# Learning a Binding Surface One Mutation at a Time: A Nanobody Against a BolA Family Regulator

The target is a BolA family transcriptional regulator from an unclassified *Leptospira*; the chain used here may be only one domain of it. The binder is a nanobody, a single antibody domain that usually grips its target with three loops, CDR1, CDR2 and CDR3. Every structure and every binding outcome below is computed, not measured at the bench.

Target sequence: MRTTRIKNLLTDNFSPSKMEIIDFTNEHRGHSGQDGSDETHIRLHIGGEVFEDLTLLESHRRIQDCLKAEFASGLHALEIHILK

Starting nanobody: QVQLVESGGGLVQVGGSLRLSCVVSGSFGRILIMGWYRQAPGKRREMVADIYRGGLGIYAGSVKGRFTISRDNAKKTSYLQMNNVKPEDTGVYYCRLLAGGSYWGQGTQVTVSS

Predicted structure:
Amino acid sequence: MRTTRIKNLLTDNFSPSKMEIIDFTNEHRGHSGQDGSDETHIRLHIGGEVFEDLTLLESHRRIQDCLKAEFASGLHALEIHILK
Amino acid sequence: QVQLVESGGGLVQVGGSLRLSCVVSGSFGRILIMGWYRQAPGKRREMVADIYRGGLGIYAGSVKGRFTISRDNAKKTSYLQMNNVKPEDTGVYYCRLLAGGSYWGQGTQVTVSS
Repeated sequence: MRTTRIKNLLTDNFSPSKMEIIDFTNEHRGHSGQDGSDETHIRLHIGGEVFEDLTLLESHRRIQDCLKAEFASGLHALEIHILK
Repeated sequence: QVQLVESGGGLVQVGGSLRLSCVVSGSFGRILIMGWYRQAPGKRREMVADIYRGGLGIYAGSVKGRFTISRDNAKKTSYLQMNNVKPEDTGVYYCRLLAGGSYWGQGTQVTVSS
């Protein structure tokens, strides 16, 4: 499952104190461009010490870099919410 | 209590290579990030590279493709391999540790000569 891989990658690199991963792919099914893969739309709430001295933009970029293999393998949308 | 000791700085010709090391000792929490920052005369200190516990490396755009950060967890050491150096890489390089607090080394000078 993509959500399990994402959880492991984010835990391994960022050691978050808070994290919630929500698959919201069903909210987008039936639109043109559907490729038949699962877990294409993920909402992430994440917080921890590693984000405290980063700007919002820096945090988003590092999370996206961490998950680049998932984007290459079918992750279409990632909503990121940094918890303070 | 926490010491970060940089080494490997010095004079290097444009296009050359240099390897910096940072050894961490003392009493600190779990290592989350080991990083390298730099400061040129008259400029603000800027991030060069960070490496996360899981091995994710993050680079400033100006050094991407030329510099590589790595770490040896057993030795509590981070490395910055600097290849194809440019005059704008000149500055004082500081090691940074995030481990239940943020800690800095004293800095090591890198000078790129033309």

Residues are numbered sequentially along each chain, not by an antibody scheme.

The starting design sits against two patches of the target: a stretch around Asp12, Asn13 and Phe14, and an acidic stretch around Glu49, Val50 and Asp53. The target's Arg62, Asp65 and Cys66 complete the site. From CDR2, the binder's Asp50 forms a salt bridge with Arg62, Tyr52 packs across Asn13, Phe14, Val50 and Arg62 and hydrogen-bonds to Arg62, and Leu56 packs on Asn13, Phe14, Asp65 and Cys66. The backbones of Gly54, Gly55 and Leu56 hydrogen-bond to the target. From CDR1 and CDR3, Leu32 and Leu98 rest on Glu49 and Val50, while Arg96 pairs with Asp53.

Each mutant below is compared with the incumbent, the best design so far.

## 1. Gly54→His

When Gly54→His is introduced into the incumbent, binding to the target is predicted to weaken greatly. Gly54 lies in CDR2, where its backbone hydrogen-bonds to the target's Asp12 and Asn13. With histidine there, the model cannot place the residue reliably, so no replacement contact can be described. Glycine has no side chain, and a likely reason for the loss is that the imidazole ring needs room this close approach does not offer. The incumbent stays as it is.

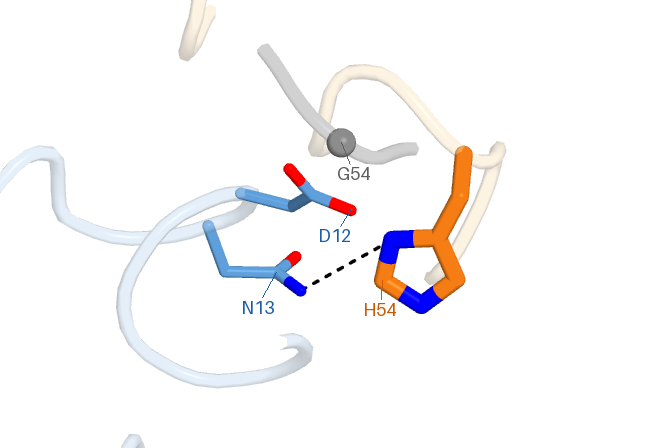
Close-up of Gly54→His, with the old side chain in gray, the new one in orange, and the target's Asp12 and Asn13 in blue. Only one of the repeated predictions is pictured each time, with dashes for its possible hydrogen bonds; the description keeps to bonds found in a majority of the models.

## 2. Leu32→Thr, Ile33→Leu and Leu98→Arg

Predicted affinity after Leu32→Thr, Ile33→Leu and Leu98→Arg stands above that of the incumbent. In CDR3, Leu98 packs on the target's Glu49 and Val50; Arg98 instead forms salt bridges with Glu49, Glu52 and Asp53 and hydrogen-bonds to the backbone of Glu49. In CDR1, Thr32 keeps only light contact with Asn13, Ser15 and Val50, and Leu33 loses the packing on Val50 that Ile33 had. A positive charge facing three acidic residues plausibly accounts for the gain, though the three mutations are not separated here. All three are carried forward.

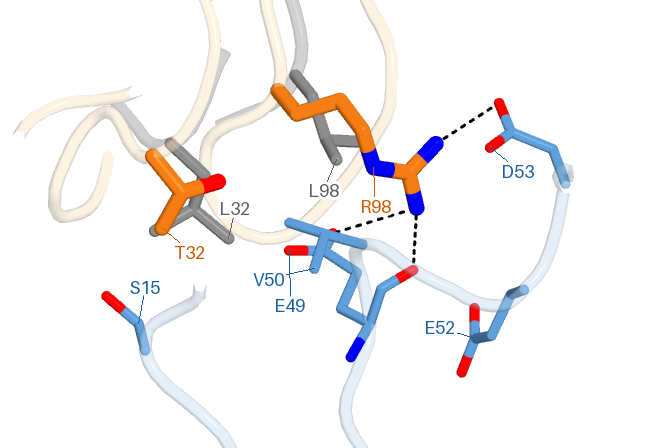
Close-up of Leu98→Arg and Leu32→Thr, with the target's Ser15, Glu49, Val50, Glu52 and Asp53.

## 3. Gly54→Asp

Taken on its own, Gly54→Asp is predicted to disfavor binding strongly. The position is again the CDR2 glycine whose backbone bonds to the target's Asp12 and Asn13, and the aspartate has no dependable placement in the model. It brings a negative charge near the target's Asp12, which may not help, but histidine fails here too. The simpler inference is that this spot has little tolerance for a side chain. The incumbent keeps Gly54.

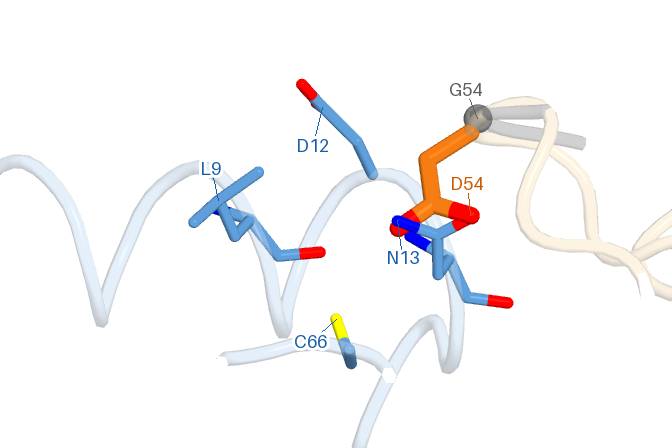
Close-up of Gly54→Asp, laid onto the earlier design's pose, with the target's Leu9, Asp12, Asn13 and Cys66.

## 4. Thr32→Ser, Gly54→Tyr and Leu56→Asn

Following Thr32→Ser, Gly54→Tyr and Leu56→Asn, this binder is expected to bind the target far less tightly. None of the three new residues settles into a trustworthy position. At stake are the Gly54 backbone bonds to Asp12 and Asn13, and the packing of Leu56 on Asn13, Phe14, Asp65 and Cys66; Thr32 contributes only faint contacts. Tyrosine is bulky where glycine was, and asparagine is more polar than leucine, so either change could be costly. The trial cannot divide the blame, and the incumbent is unchanged.

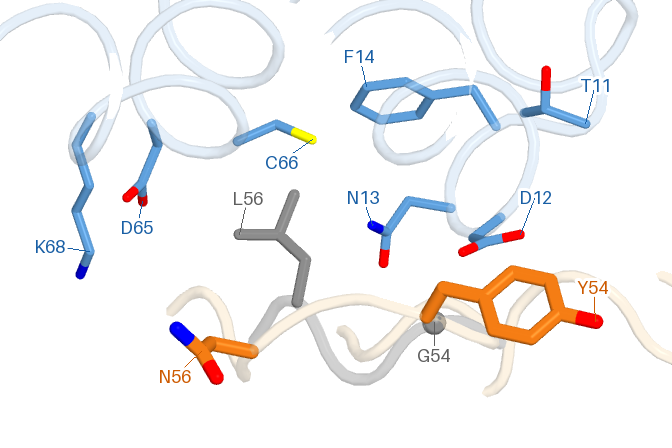
Close-up of Leu56→Asn and Gly54→Tyr, laid onto the earlier design's pose, with the target's Thr11, Asp12, Asn13, Phe14, Asp65, Cys66 and Lys68.

## 5. Ala99→Tyr

Ala99→Tyr in the binder, when compared with the incumbent, produces tighter predicted binding. Ala99, in CDR3, has no steady contact with the target, and Tyr99 only brushes Glu49. The clearer change is elsewhere: the binder's Thr32 now packs on the target's Phe14 and Val50. That may contribute to the gain, but the contacts do not show how residue 99 brings it about. Tyr99 joins the incumbent.

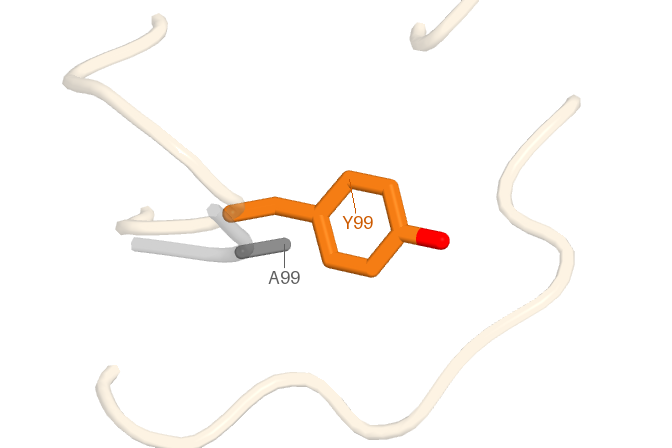
Close-up of Ala99→Tyr, where no target residue is close enough to be drawn.

## 6. Gly55→Asn

All told, the Gly55→Asn mutant is predicted to bind the target much more weakly. Gly55 sits beside Gly54 in CDR2, and its backbone hydrogen-bonds to the target's Asn13. Asn55 loses that bond and keeps only a slight contact with the same residue. The added side chain probably disturbs the close backbone approach, and its own polar group does not make up for it. The incumbent retains Gly55.

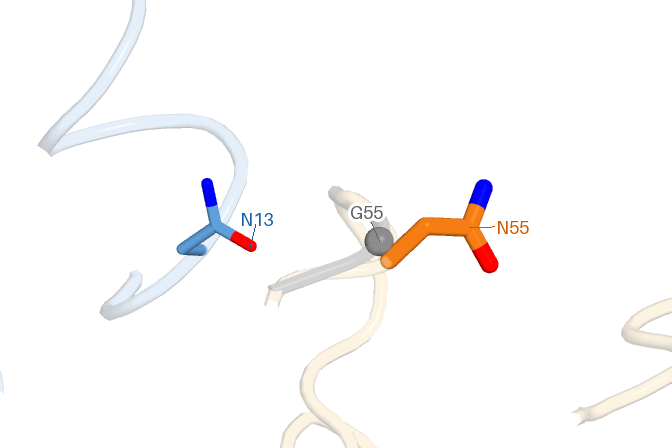
Close-up of Gly55→Asn, with the target's Asn13.

## 7. Arg98→Asn and Gly101→Lys

When Arg98→Asn and Gly101→Lys are introduced into the incumbent, binding to the target is predicted to weaken greatly. Both lie in CDR3. Arg98 forms salt bridges with Glu49 and Asp53, and the backbone of Gly101 hydrogen-bonds to Glu49. Neither replacement can be positioned with confidence. Asparagine carries no charge, so it cannot replace the salt bridges, which is a reasonable partial explanation. Lysine does bring a positive charge, but at a different position, and the separate effects remain unknown. Neither mutation is kept.

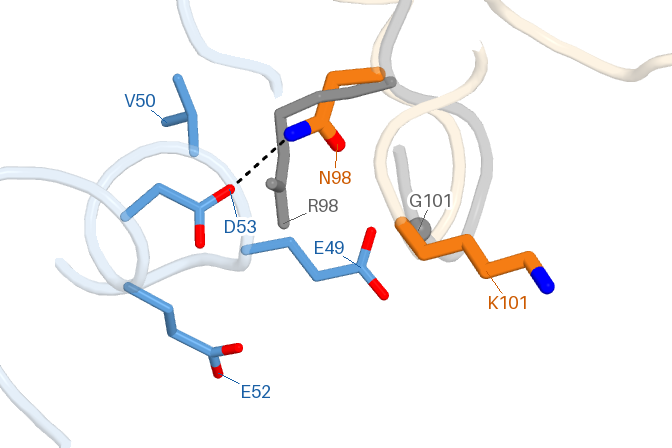
Close-up of Arg98→Asn and Gly101→Lys, with the target's Glu49, Val50, Glu52 and Asp53.

## 8. Tyr52→Ser

Predicted affinity after Tyr52→Ser stands far below that of the incumbent. Tyr52 is a broad CDR2 contact: it packs on Asn13, Phe14, Val50 and Arg62 and hydrogen-bonds to Arg62. The model gives Ser52 no clear pose. Serine keeps a hydroxyl but loses the aromatic ring, so the likely cost is the surface that covers these four target residues. Tyr52 stays in the incumbent.

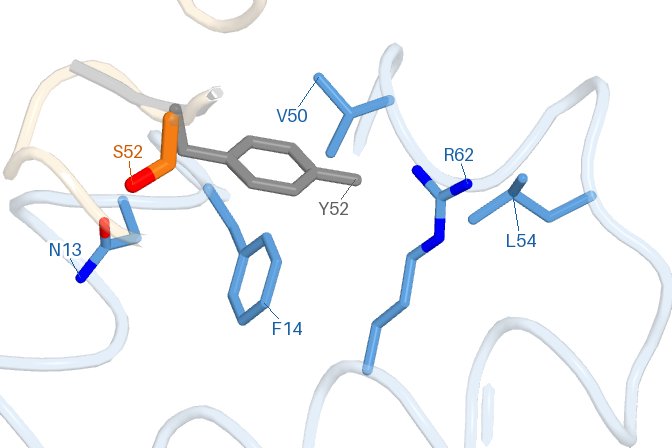
Close-up of Tyr52→Ser, laid onto the earlier design's pose, with the target's Asn13, Phe14, Val50, Leu54 and Arg62.

## 9. Thr32→Ser

Taken on its own, Thr32→Ser is predicted to be roughly binding-neutral. In CDR1, Thr32 packs on the target's Phe14 and Val50, whereas Ser32 makes only light contact with Asn13, Phe14, Ser15 and Val50. Leu56 also loses its packing on Asn13. Serine is threonine without a methyl group, a small change that fits a small effect. With no clear gain, the incumbent keeps Thr32. The result also suggests that this mutation was not the main problem in the earlier triple mutant.

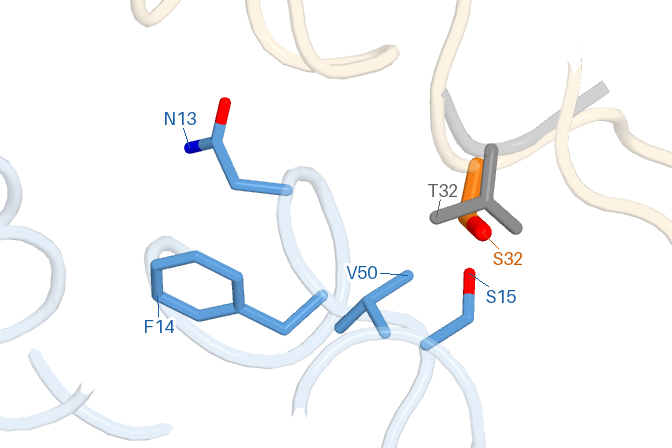
Close-up of Thr32→Ser, with the target's Asn13, Phe14, Ser15 and Val50.

## 10. Asp50→Met and Gly55→Ser

Following Asp50→Met and Gly55→Ser, this binder is expected to bind the target far less tightly. Both mutations fall in CDR2. Asp50 holds a salt bridge with the target's Arg62, and Gly55 hydrogen-bonds through its backbone to Asn13. The model commits to no position for either new residue. Methionine has no charge to pair with arginine, and serine adds a side chain where asparagine has already failed. Both are plausible causes, but they are not separated. The incumbent stands.

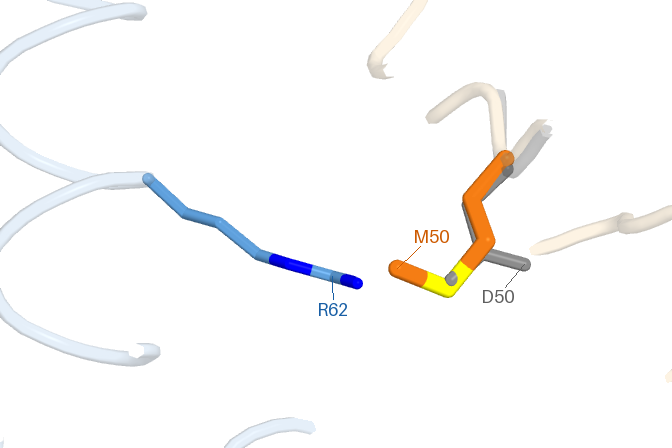
Close-up of Asp50→Met, laid onto the earlier design's pose, with the target's Arg62.

## 11. Gly57→Thr and Tyr99→Glu

Gly57→Thr and Tyr99→Glu in the binder, when compared with the incumbent, produce tighter predicted binding. Residue 57, in CDR2, touches the target's Asp65 lightly both before and after. Residue 99, in CDR3, likewise stays in slight contact with Glu49. These contacts do not explain the improvement, and a glutamate near another glutamate is not an obvious way to gain affinity. Both mutations are carried forward, with their individual shares unknown.

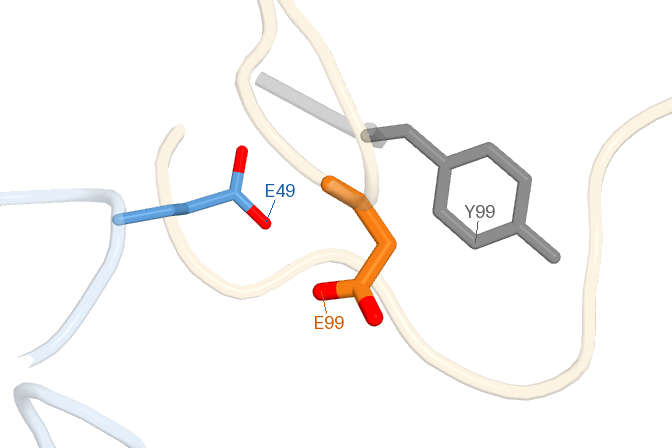
Close-up of Tyr99→Glu, with the target's Glu49.

## 12. Arg30→Tyr, Asp50→Gly and Tyr52→Lys

All told, the Arg30→Tyr, Asp50→Gly and Tyr52→Lys mutant is predicted to bind the target much more weakly. The incumbent's Arg30, in CDR1, hydrogen-bonds to Ser15; Asp50 pairs with Arg62; and Tyr52 packs on Asn13, Phe14, Val50 and Arg62. All three replacements lack a well-defined placement. Near Arg62, the mutant loses a negative charge and gains a positive one, which is a likely source of trouble. The role of Arg30 cannot be isolated. All three original residues remain.

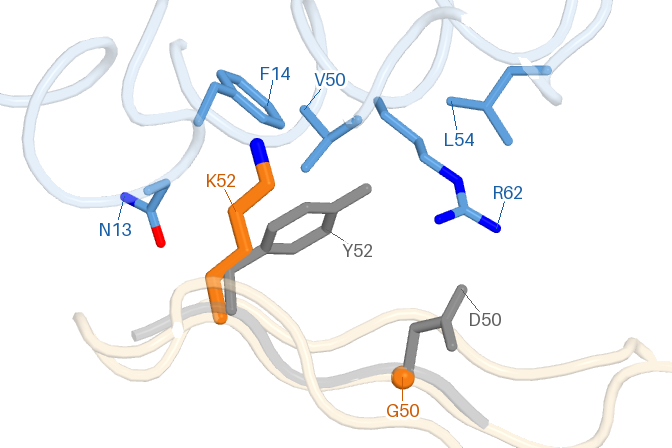
Close-up of Tyr52→Lys and Asp50→Gly, laid onto the earlier design's pose, with the target's Asn13, Phe14, Val50, Leu54 and Arg62.

## 13. Gly54→Tyr and Arg98→Lys

When Gly54→Tyr and Arg98→Lys are introduced into the incumbent, binding to the target is predicted to weaken greatly. Arg98 forms salt bridges with Glu49, Glu52 and Asp53, while Gly54 makes its backbone bonds to Asp12 and Asn13. Neither new residue has a pose worth interpreting. Lysine preserves the positive charge, so lost charge is not the obvious explanation; a large side chain at position 54 is the more likely one. Lysine's own effect stays open, and the incumbent is unchanged.

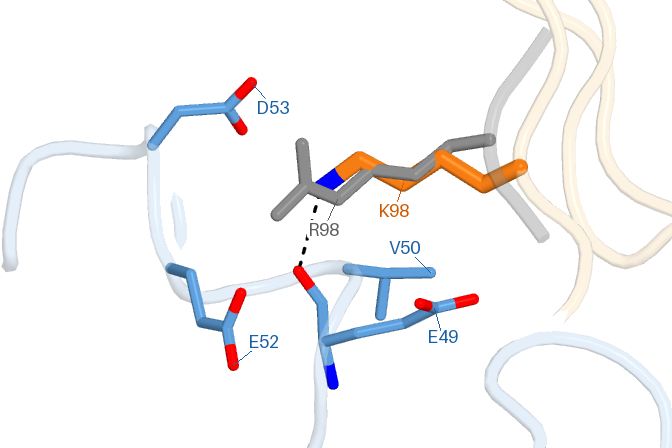
Close-up of Arg98→Lys, with the target's Glu49, Val50, Glu52 and Asp53.

## 14. Asp50→Gln and Ile58→Glu

Predicted affinity after Asp50→Gln and Ile58→Glu stands far below that of the incumbent. In CDR2, Asp50 forms its salt bridge with Arg62, and Ile58 packs on the same target residue. Both replacements are left without a firm position. Glutamine is polar but uncharged, so losing the charge pair is a plausible cost. Whether the glutamate at 58 helps or harms cannot be told from this pair. Asp50 and Ile58 stay.

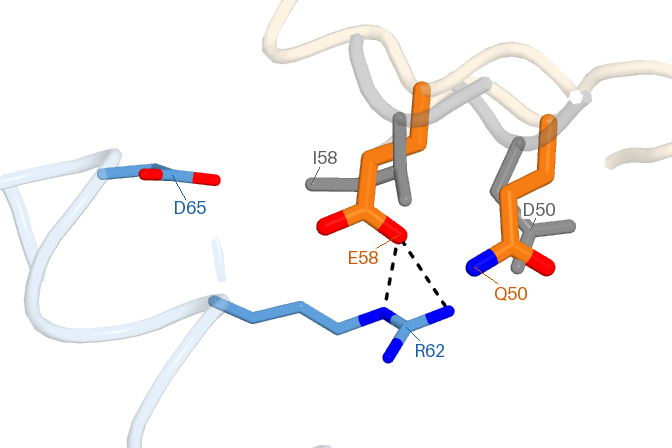
Close-up of Ile58→Glu and Asp50→Gln, with the target's Arg62 and Asp65.

## 15. Tyr52→Phe, Glu99→Lys and Gly101→Ser

Taken together, Tyr52→Phe, Glu99→Lys and Gly101→Ser are predicted to disfavor binding strongly. Tyr52 packs widely and hydrogen-bonds to Arg62, Glu99 grazes Glu49, and the backbone of Gly101 hydrogen-bonds to Glu49. The model resolves no reliable contacts for the new residues. Phenylalanine keeps the ring but lacks the hydroxyl, so loss of the bond to Arg62 may contribute. The other two mutations could matter just as much. The incumbent is kept.

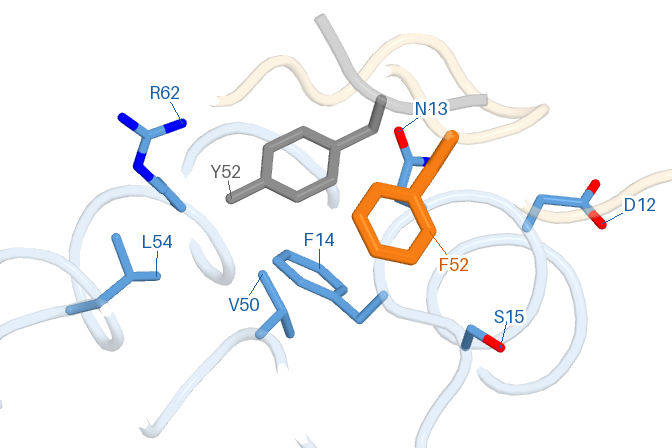
Close-up of Tyr52→Phe, with the target's Asp12, Asn13, Phe14, Ser15, Val50, Leu54 and Arg62.

## 16. Asp50→Gln and Leu56→Pro

Following Asp50→Gln and Leu56→Pro, this binder is expected to bind the target far less tightly. Asp50 pairs with Arg62, while Leu56 packs on Phe14, Asp65 and Cys66 and hydrogen-bonds through its backbone to Asn13. Neither substitute gets a dependable placement. Glutamine removes the charge, and proline lacks the backbone N–H of other residues and is more rigid, so either could do damage. Neither is carried forward.

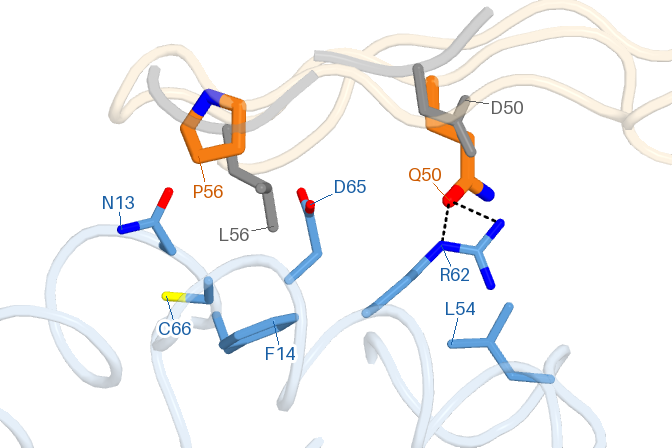
Close-up of Leu56→Pro and Asp50→Gln, with the target's Asn13, Phe14, Leu54, Arg62, Asp65 and Cys66.

## The final design

The overall best is the mutant that brought in Thr57 and Glu99, built on the earlier Thr32, Leu33 and Arg98. It is predicted to bind far better than the starting design.

Final nanobody: QVQLVESGGGLVQVGGSLRLSCVVSGSFGRITLMGWYRQAPGKRREMVADIYRGGLTIYAGSVKGRFTISRDNAKKTSYLQMNNVKPEDTGVYYCRLREGGSYWGQGTQVTVSS

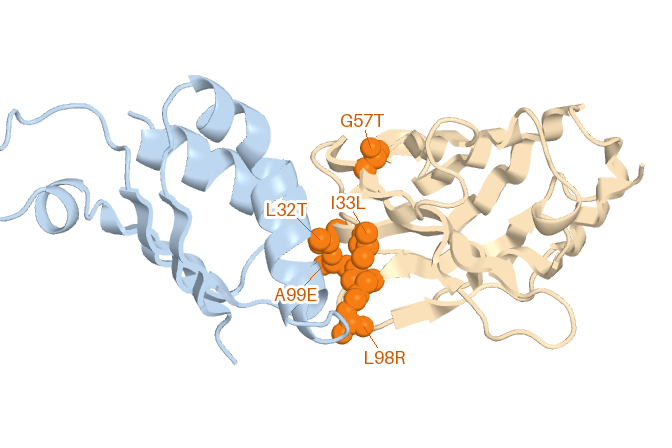
The whole final complex, with the target in pale blue, the binder in pale orange, and the side chains that differ from the start as orange spheres.

## What this target wants from a binder

The predictions favor a CDR2 that comes in close. Gly54 and Gly55 should stay glycine: every side chain tried at either position goes with a large predicted loss, and His54, Asp54 and Asn55 show it alone. Position 52 wants a broad aromatic residue that can also bond to Arg62. Serine fails there by itself; phenylalanine and lysine fail only in company.

Opposite Arg62, a negative charge at position 50 looks valuable, since every mutant without Asp50 does much worse, though always alongside another mutation. Leu56 and Ile58 are best left as greasy side chains, with the same caution.

Against the acidic patch of Glu49, Glu52 and Asp53, the predictions favor arginine at position 98. Asparagine and lysine there appear only in losing combinations, so lysine is not ruled out. Gly101 is also safer kept, though it is never tested alone. Position 32 tolerates a small hydroxyl residue, threonine or serine. Position 99 has room to vary, but its contacts do not explain why tyrosine and then glutamate accompany gains.

Above all, avoid adding bulk at the paired glycines, and avoid removing the charges that face Arg62 and the acidic patch.